Target, profilin from an unclassified Yarrowia: MSEIAKALDAMLQDSGELSGAIAMRPDYLCIGARGCAVPKDASHFAEAEKLFDADGCVSIDFKDYLVTLQKGQGVIIGVYRPK

Starting nanobody (VHH), numbered sequentially along the chain: QVQLVESGGGLVQAGDSLRLSCAASGRTSSTKTMAWFRQAPGKEREFVAAIELKVGTTYYADSVRGRFTISKDNAKNTVNLRMNSLKSEDTAIYYCAAKNAVILEPSTISDGGAYWGQGTQVTVSS

The predicted pose of the binder on its target:
């Protein structure tokens, strides 16, 4: 939790382009959310599981944002950019 | 970097069928979603149908469900709209749209970031 929270905070601080960030387990349980991201968003992203590309990435048109999900080791990270 | 060209519009009678086609060209490898919208005189542009191109999930507005069918052609970034049992209420300019992102619900397609065609007129006389 502390490592995830630090990573999300750093991503938002390092980029003025991101409006939010979310971290999820591979089963799409939210383990952290920052900025415009809310934990409830994770349940919607589960529907994109079959749509990841070969690099473990998918871009989703979601609410007012373009959300890019990236699979990592044991975690899925989503970043929110304004449309 | 994606160009969309609609075709197949025309004048038909109520009860007729019509098939619209949307051909995408340019940098189409990133296109994930294609859709049809329509705009009748005096009305806002409204969603008609969409298809997610990787797995083929389709979406329809309630007003056309059961009468219209969206499908992708053998060419990956070309979609068709088969319109059966046409009504005068279907009279509109039909626009093709494409997005480089997947959708989870069709209401987000027109919020920005879509490529749009020039439209094709469909007129249904009674």
């Amino acid at each position: 939790m502390s490592e995830i929270a630090k990573a999300l905070d750093a991503m938002l601080q390092d980029s003025g382009e991101l409006s939010g960030a979310i971290a999820m387990r591979p089963d799409y349980l939210c383990i952290g959310a920052r900025g415009c991201a809310v934990p409830k968003d994770a349940s919607h992203f589960a529907e994109a599981e079959k749509l990841f590309d070969a690099d473990g990435c998918v871009s989703i048109d979601f609410k007012d944002y373009l959300v890019t999900l990236q699979k990592g080791q044991g975690v899925i990270i989503g970043v929110y950019r304004p449309k | 970097q994606v160009q969309l060209v609609e075709s197949g519009g025309g004048l038909v009678q109520a009860g007729d069928s019509l098939r619209l086609s949307c051909a995408a060209s340019g940098r189409t490898s990133s296109t994930k979603t294609m859709a049809w919208f329509r705009q009748a005189p005096g009305k806002e542009r409204e969603f008609v149908a969409a298809i997610e191109l990787k797995v083929g999930t389709t979406y329809y507005a309630d007003s056309v469900r059961g009468r219209f069918t969206i499908s992708k052609d053998n060419a990956k970034n070309t979609v068709n709209l088969r319109m059966n049992s046409l009504k005068s209420e279907d009279t509109a300019i039909y626009y093709c749209a494409a997005k480089n992102a997947v959708i989870l619900e069709p209401s987000t397609i027109s919020d920005g970031g879509a490529y749009w065609g020039q439209g094709t007129q469909v007129t249904v006389s009674s």

The site on profilin combined a helix carrying His44, Phe45 and Leu51, a strand running from Val58 to Phe62, and Lys83 in a loop. The binder's CDR2 rested against target Leu51, while CDR3 paired with the strand through backbone hydrogen bonds and formed salt bridges to target Asp61 and Lys83. All structures and binding effects described here were computed, not measured. Each trial mutated the incumbent, the best design up to that point.

## Trial 1: position 52

The first mutation put lysine in place of Glu52, a CDR2 residue lying against target Leu51. Predicted affinity fell sharply, and no reliable complex emerged. A positive charge may have been poorly tolerated near that leucine and the binder's own Lys54.

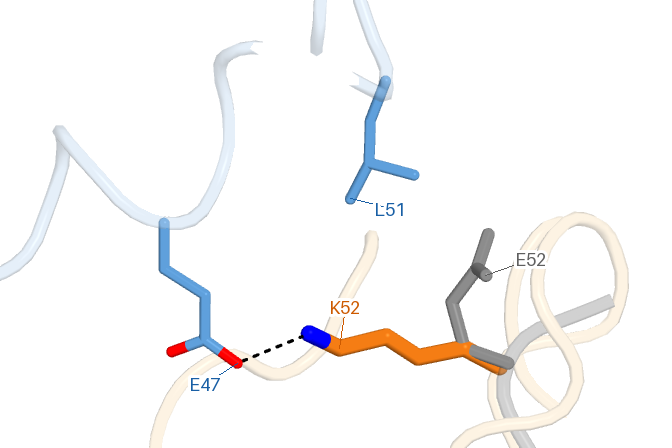
Lysine (orange) in place of Glu52 (gray), with target Glu47 and Leu51 (blue). Only one of the repeated predictions is pictured each time, with dashes for its possible hydrogen bonds; the text follows the consensus of the predictions, so the two can differ.

## Trial 2: positions 104 and 111

Methionine went in place of Leu104, and tyrosine in place of Asp111. The leucine had touched target His44, Phe45, Ile60 and Phe62; the aspartate had formed a salt bridge with target Lys83. A large fall in predicted affinity followed, with the binder's placement uncertain. Disturbed packing or the lost charge could have been responsible.

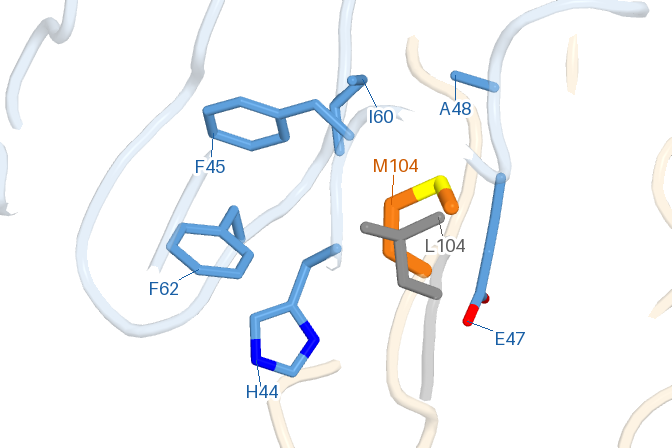
Methionine in place of Leu104, with target His44, Phe45, Ile60 and Phe62.

## Trial 3: positions 99 and 111

This trial put tryptophan in place of Lys99 and glycine in place of Asp111, the salt-bridge partners of target Asp61 and Lys83, respectively. Predicted affinity fell. The complex could not be modelled reliably, but neither replacement could form an ion pair, a plausible cost.

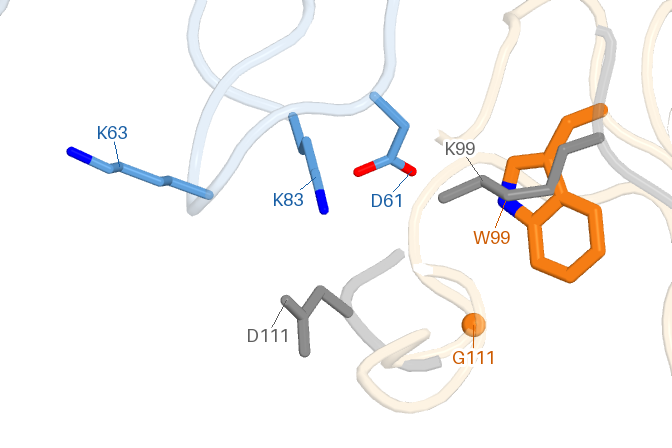
Tryptophan in place of Lys99 and glycine in place of Asp111, with target Asp61, Lys63 and Lys83.

## Trial 4: positions 101 and 112

Serine went in place of both Ala101, which lay along target Ser59, Ile60 and Asp61, and Gly112, which only grazed target Lys83. Predicted affinity rose, and this design became the incumbent.

Ser101 hydrogen-bonded to target Asp61, and Ser112 leaned on target Lys83; either could have helped. Elsewhere, binder Leu104 traded target His44 for Ala48, binder Glu105 hydrogen-bonded to that histidine, and binder Thr108 reached target Phe62. Binder Lys99 lost its packing against target Asp61, kept the salt bridge, and no longer sat near the like charge of target Lys83.

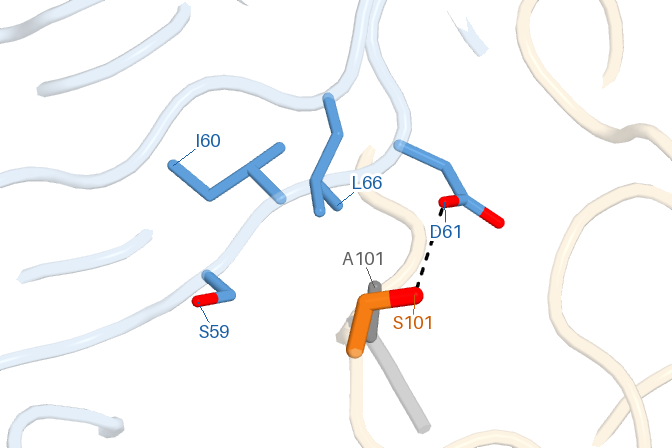
Serine in place of Ala101, with target Ser59, Ile60 and Asp61.

## Trial 5: position 104

Phenylalanine was tried in place of Leu104, which now sat against target Glu47, Ala48 and Ile60. Predicted affinity fell steeply, leaving no dependable pose. The rigid ring was probably too bulky for the space between helix and strand.

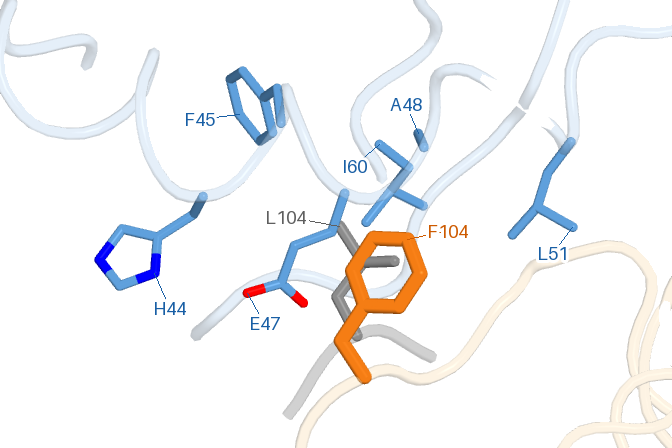
Phenylalanine in place of Leu104, with target Glu47, Ala48 and Ile60.

## Trial 6: position 52

Glycine went in place of Glu52, whose side chain met target Leu51. Predicted affinity stayed about level, and the incumbent was kept. Glycine made no lasting contact, suggesting that the glutamate had contributed little on balance.

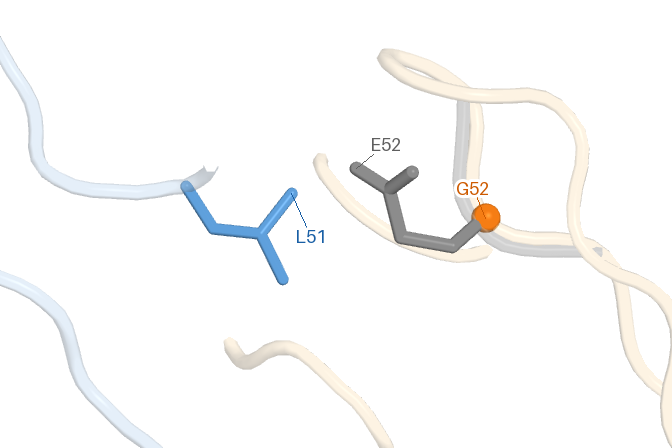
Glycine in place of Glu52, with target Leu51.

## Trial 7: position 99

The mutation was phenylalanine in place of Lys99, the ionic partner of target Asp61. The fall in predicted affinity was large, and no trustworthy pose remained. A nonpolar ring presumably could not stand in for a positive charge beside the carboxylate.

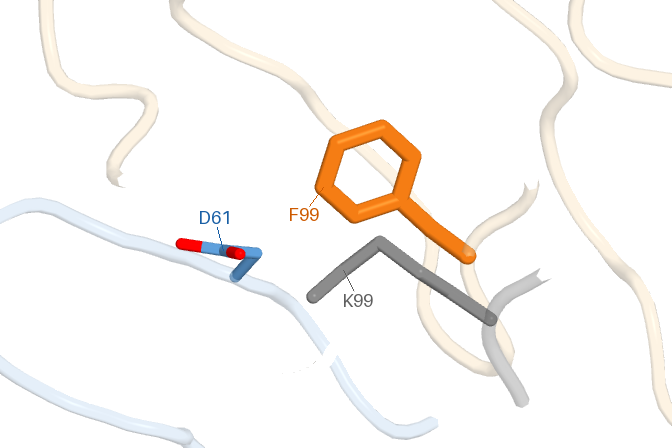
Phenylalanine in place of Lys99, with target Asp61.

## Trial 8: position 111

Glutamate went in place of Asp111, which by now had no consistent target contact. Predicted affinity rose, and the mutation was carried forward. The longer acid found no steady partner either, although binder Ile103 gained contact with target Asp61 and binder Glu105 lost its bond to target His44. These contacts did not clearly explain the gain.

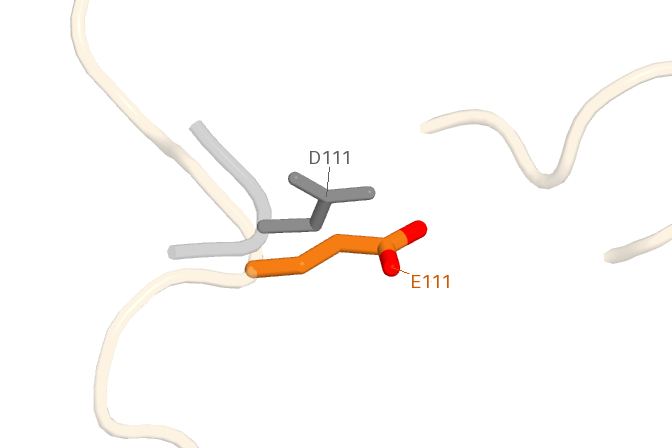
Glutamate in place of Asp111, with no target residue near enough to draw.

## Trial 9: positions 101 and 110

This trial combined glutamate in place of Ser101 with glycine in place of Ser110. The first serine had touched target Ser59 and Ile60 and hydrogen-bonded to Asp61; the second had touched target Lys83. Predicted affinity fell heavily, with no settled pose. Repulsion from target Asp61 seemed likely, though glycine may also have loosened the loop.

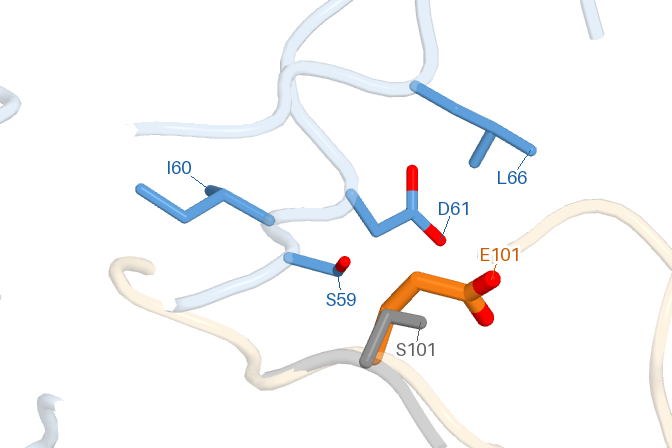
Glutamate in place of Ser101, with target Ser59, Ile60 and Asp61.

## Trial 10: position 55

Threonine went in place of Val55, another neighbour of target Leu51. Predicted affinity fell. Threonine kept that contact, but binder Glu52 and Lys54 lost theirs, so exchanging a methyl for a hydroxyl may have unsettled the packing around the leucine.

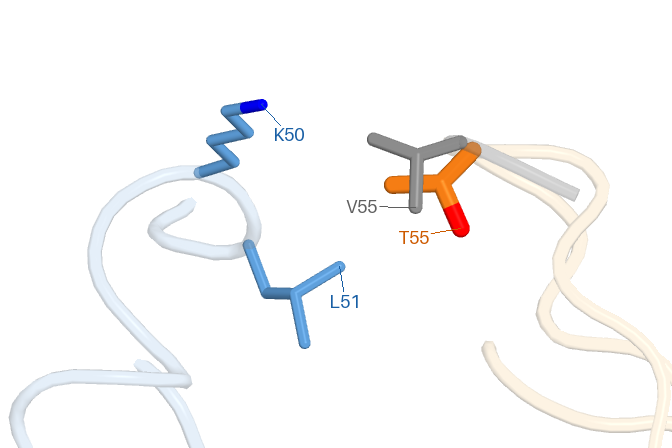
Threonine in place of Val55, with target Lys50 and Leu51.

## Trial 11: position 112

Glycine returned in place of Ser112, which had rested on target Lys83. With this reversal, predicted affinity fell. That contact vanished, as did the one between binder Thr108 and target Phe62. Ser112 therefore appeared useful in its own right, perhaps by steadying CDR3.

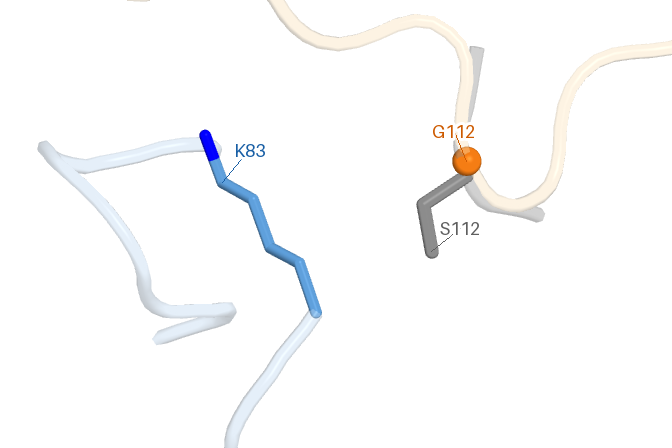
Glycine in place of Ser112, with target Lys83.

## Trial 12: positions 104 and 112

Arginine went in place of both Leu104, which touched target Glu47, Ala48 and Ile60, and Ser112, which touched target Lys83. Predicted affinity fell far, and the binder could not be placed with confidence. Burying one charge and setting another beside a lysine were both possible penalties.

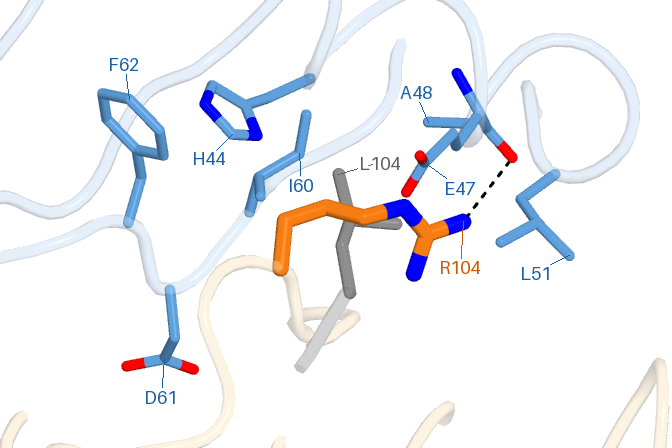
Arginine in place of Leu104, with target Glu47, Ala48 and Ile60.

## Trial 13: position 102

Leucine was tried in place of Val102, which nestled among target Leu51, Val58 and Ile60 while its backbone paired with target Ser59 and Asp61. A steep fall in predicted affinity resulted, without a reliable structure. The extra carbon may have pushed the paired backbones apart.

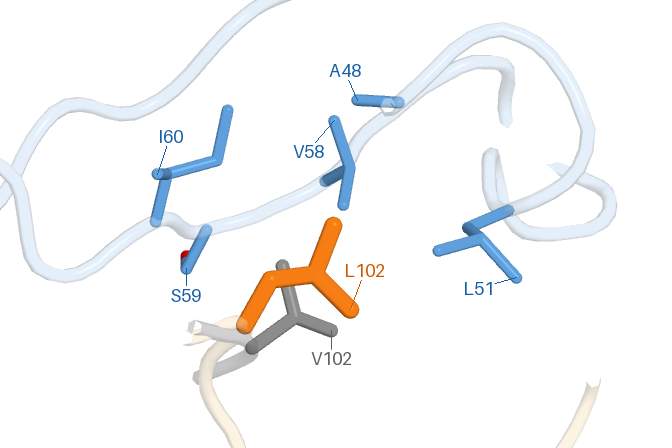
Leucine in place of Val102, with target Leu51, Val58, Ser59 and Ile60.

## Trial 14: positions 103 and 110

Leucine went in place of Ile103 and glycine in place of Ser110, which had contacted target Asp61 and Lys83, respectively. Predicted affinity fell sharply, and the pose was unresolved. Losing strand-favouring β-branching or adding glycine's flexibility could have distorted CDR3; the trial did not separate the two.

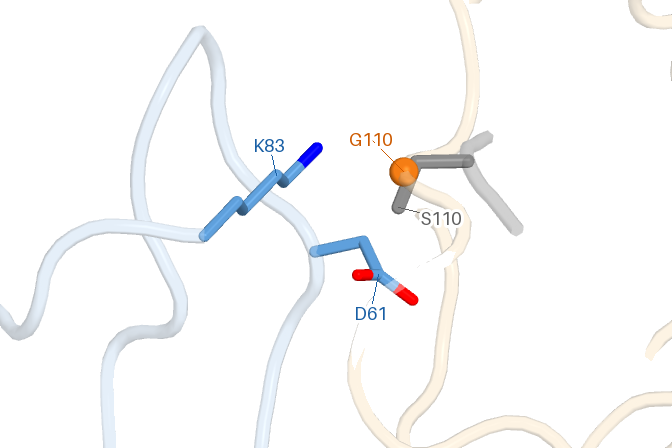
Glycine in place of Ser110, with target Asp61 and Lys83.

## Trial 15: positions 99 and 104

The mutations were arginine in place of Lys99, which paired with target Asp61, and phenylalanine in place of Leu104, which met target Glu47, Ala48 and Ile60. Predicted affinity fell greatly, with no credible complex. Phenylalanine alone had done likewise, so arginine's effect remained unknown.

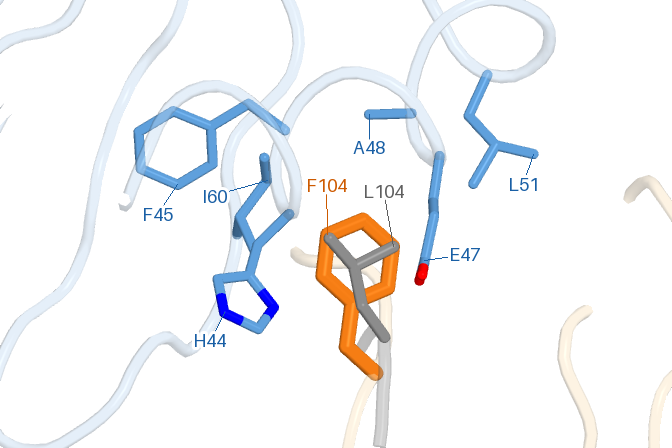
Phenylalanine in place of Leu104, with target Glu47, Ala48 and Ile60.

## Trial 16: positions 54 and 104

Tryptophan went in place of Lys54, and methionine in place of Leu104. The lysine had touched target Leu51 and hydrogen-bonded to the target backbone at Lys50 and Phe52; the leucine had lain against target Glu47, Ala48 and Ile60. Predicted affinity fell by a wide margin, leaving the geometry uncertain. Lost hydrogen bonds or methionine's different shape might explain it.

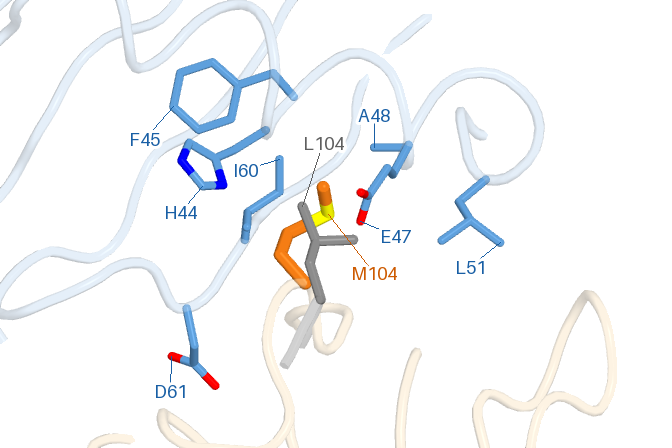
Methionine in place of Leu104, with target Glu47, Ala48 and Ile60.

## Trial 17: position 52

Leucine was tried in place of Glu52, still lying against target Leu51. Predicted affinity rose sharply, making this the incumbent. The contact partner was unchanged, so the gain probably came from covering a hydrophobic side chain without the cost of stripping water from a charge.

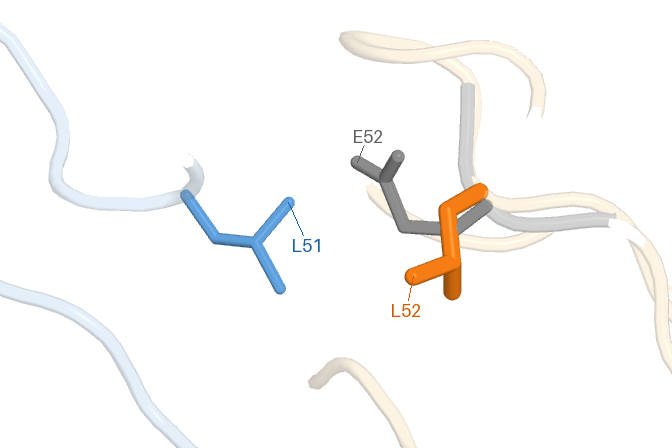
Leucine in place of Glu52, with target Leu51.

## Trial 18: position 102

Asparagine went in place of Val102, the strand-pairing residue beside target Leu51, Val58 and Ile60. Predicted affinity fell. Asparagine kept the pairing and the leucine contact and added a hydrogen bond to the backbone of target Ser59, while binder Val55 reached target Lys50. Losing the packing against target Val58 and Ile60 apparently outweighed these additions.

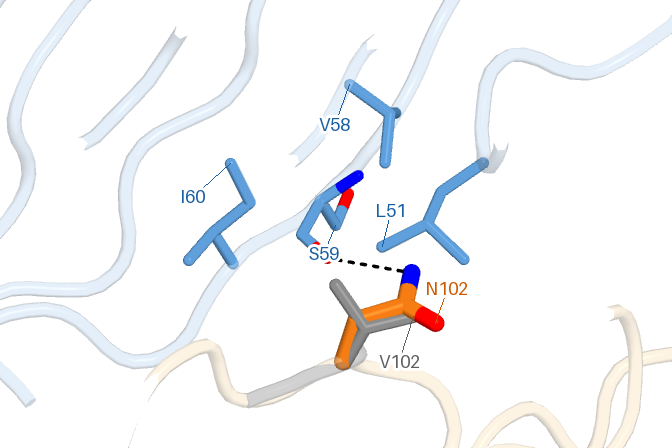
Asparagine in place of Val102, with target Leu51, Val58, Ser59 and Ile60.

## The resulting design

The best design overall came from trial 17: QVQLVESGGGLVQAGDSLRLSCAASGRTSSTKTMAWFRQAPGKEREFVAAILLKVGTTYYADSVRGRFTISKDNAKNTVNLRMNSLKSEDTAIYYCAAKNSVILEPSTISESGAYWGQGTQVTVSS

It carried leucine in place of Glu52, glutamate in place of Asp111, and serine in place of both Ala101 and Gly112. Its predicted affinity was far above that of the start, and its interface was modelled with confidence.

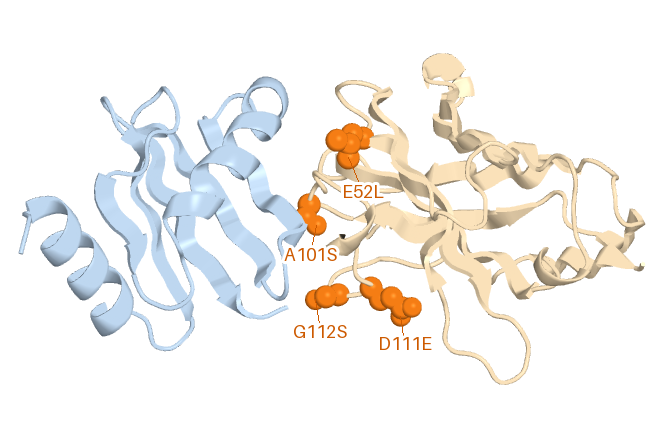
The final complex, with the target pale blue, the binder pale orange and the mutated side chains as orange spheres.

The predictions favoured a closely fitted hydrophobic core: binder Val102 paired with the target strand, binder Leu104 between strand and helix, and nonpolar side chains at binder positions 52 and 55 covering target Leu51. Around that core, they favoured a binder with Lys99 bridging to target Asp61, Ser112 against target Lys83 and, for unclear reasons, Glu111. Binder Ser101 also bonded to target Asp61, but its contribution was never isolated.

They disfavoured a larger or polar residue at binder position 102, phenylalanine at 99 or 104, lysine at 52 and threonine at 55. Binder Lys54, Ile103 and Ser110 were mutated only alongside another residue, always with a fall in predicted affinity, so keeping them was the cautious reading.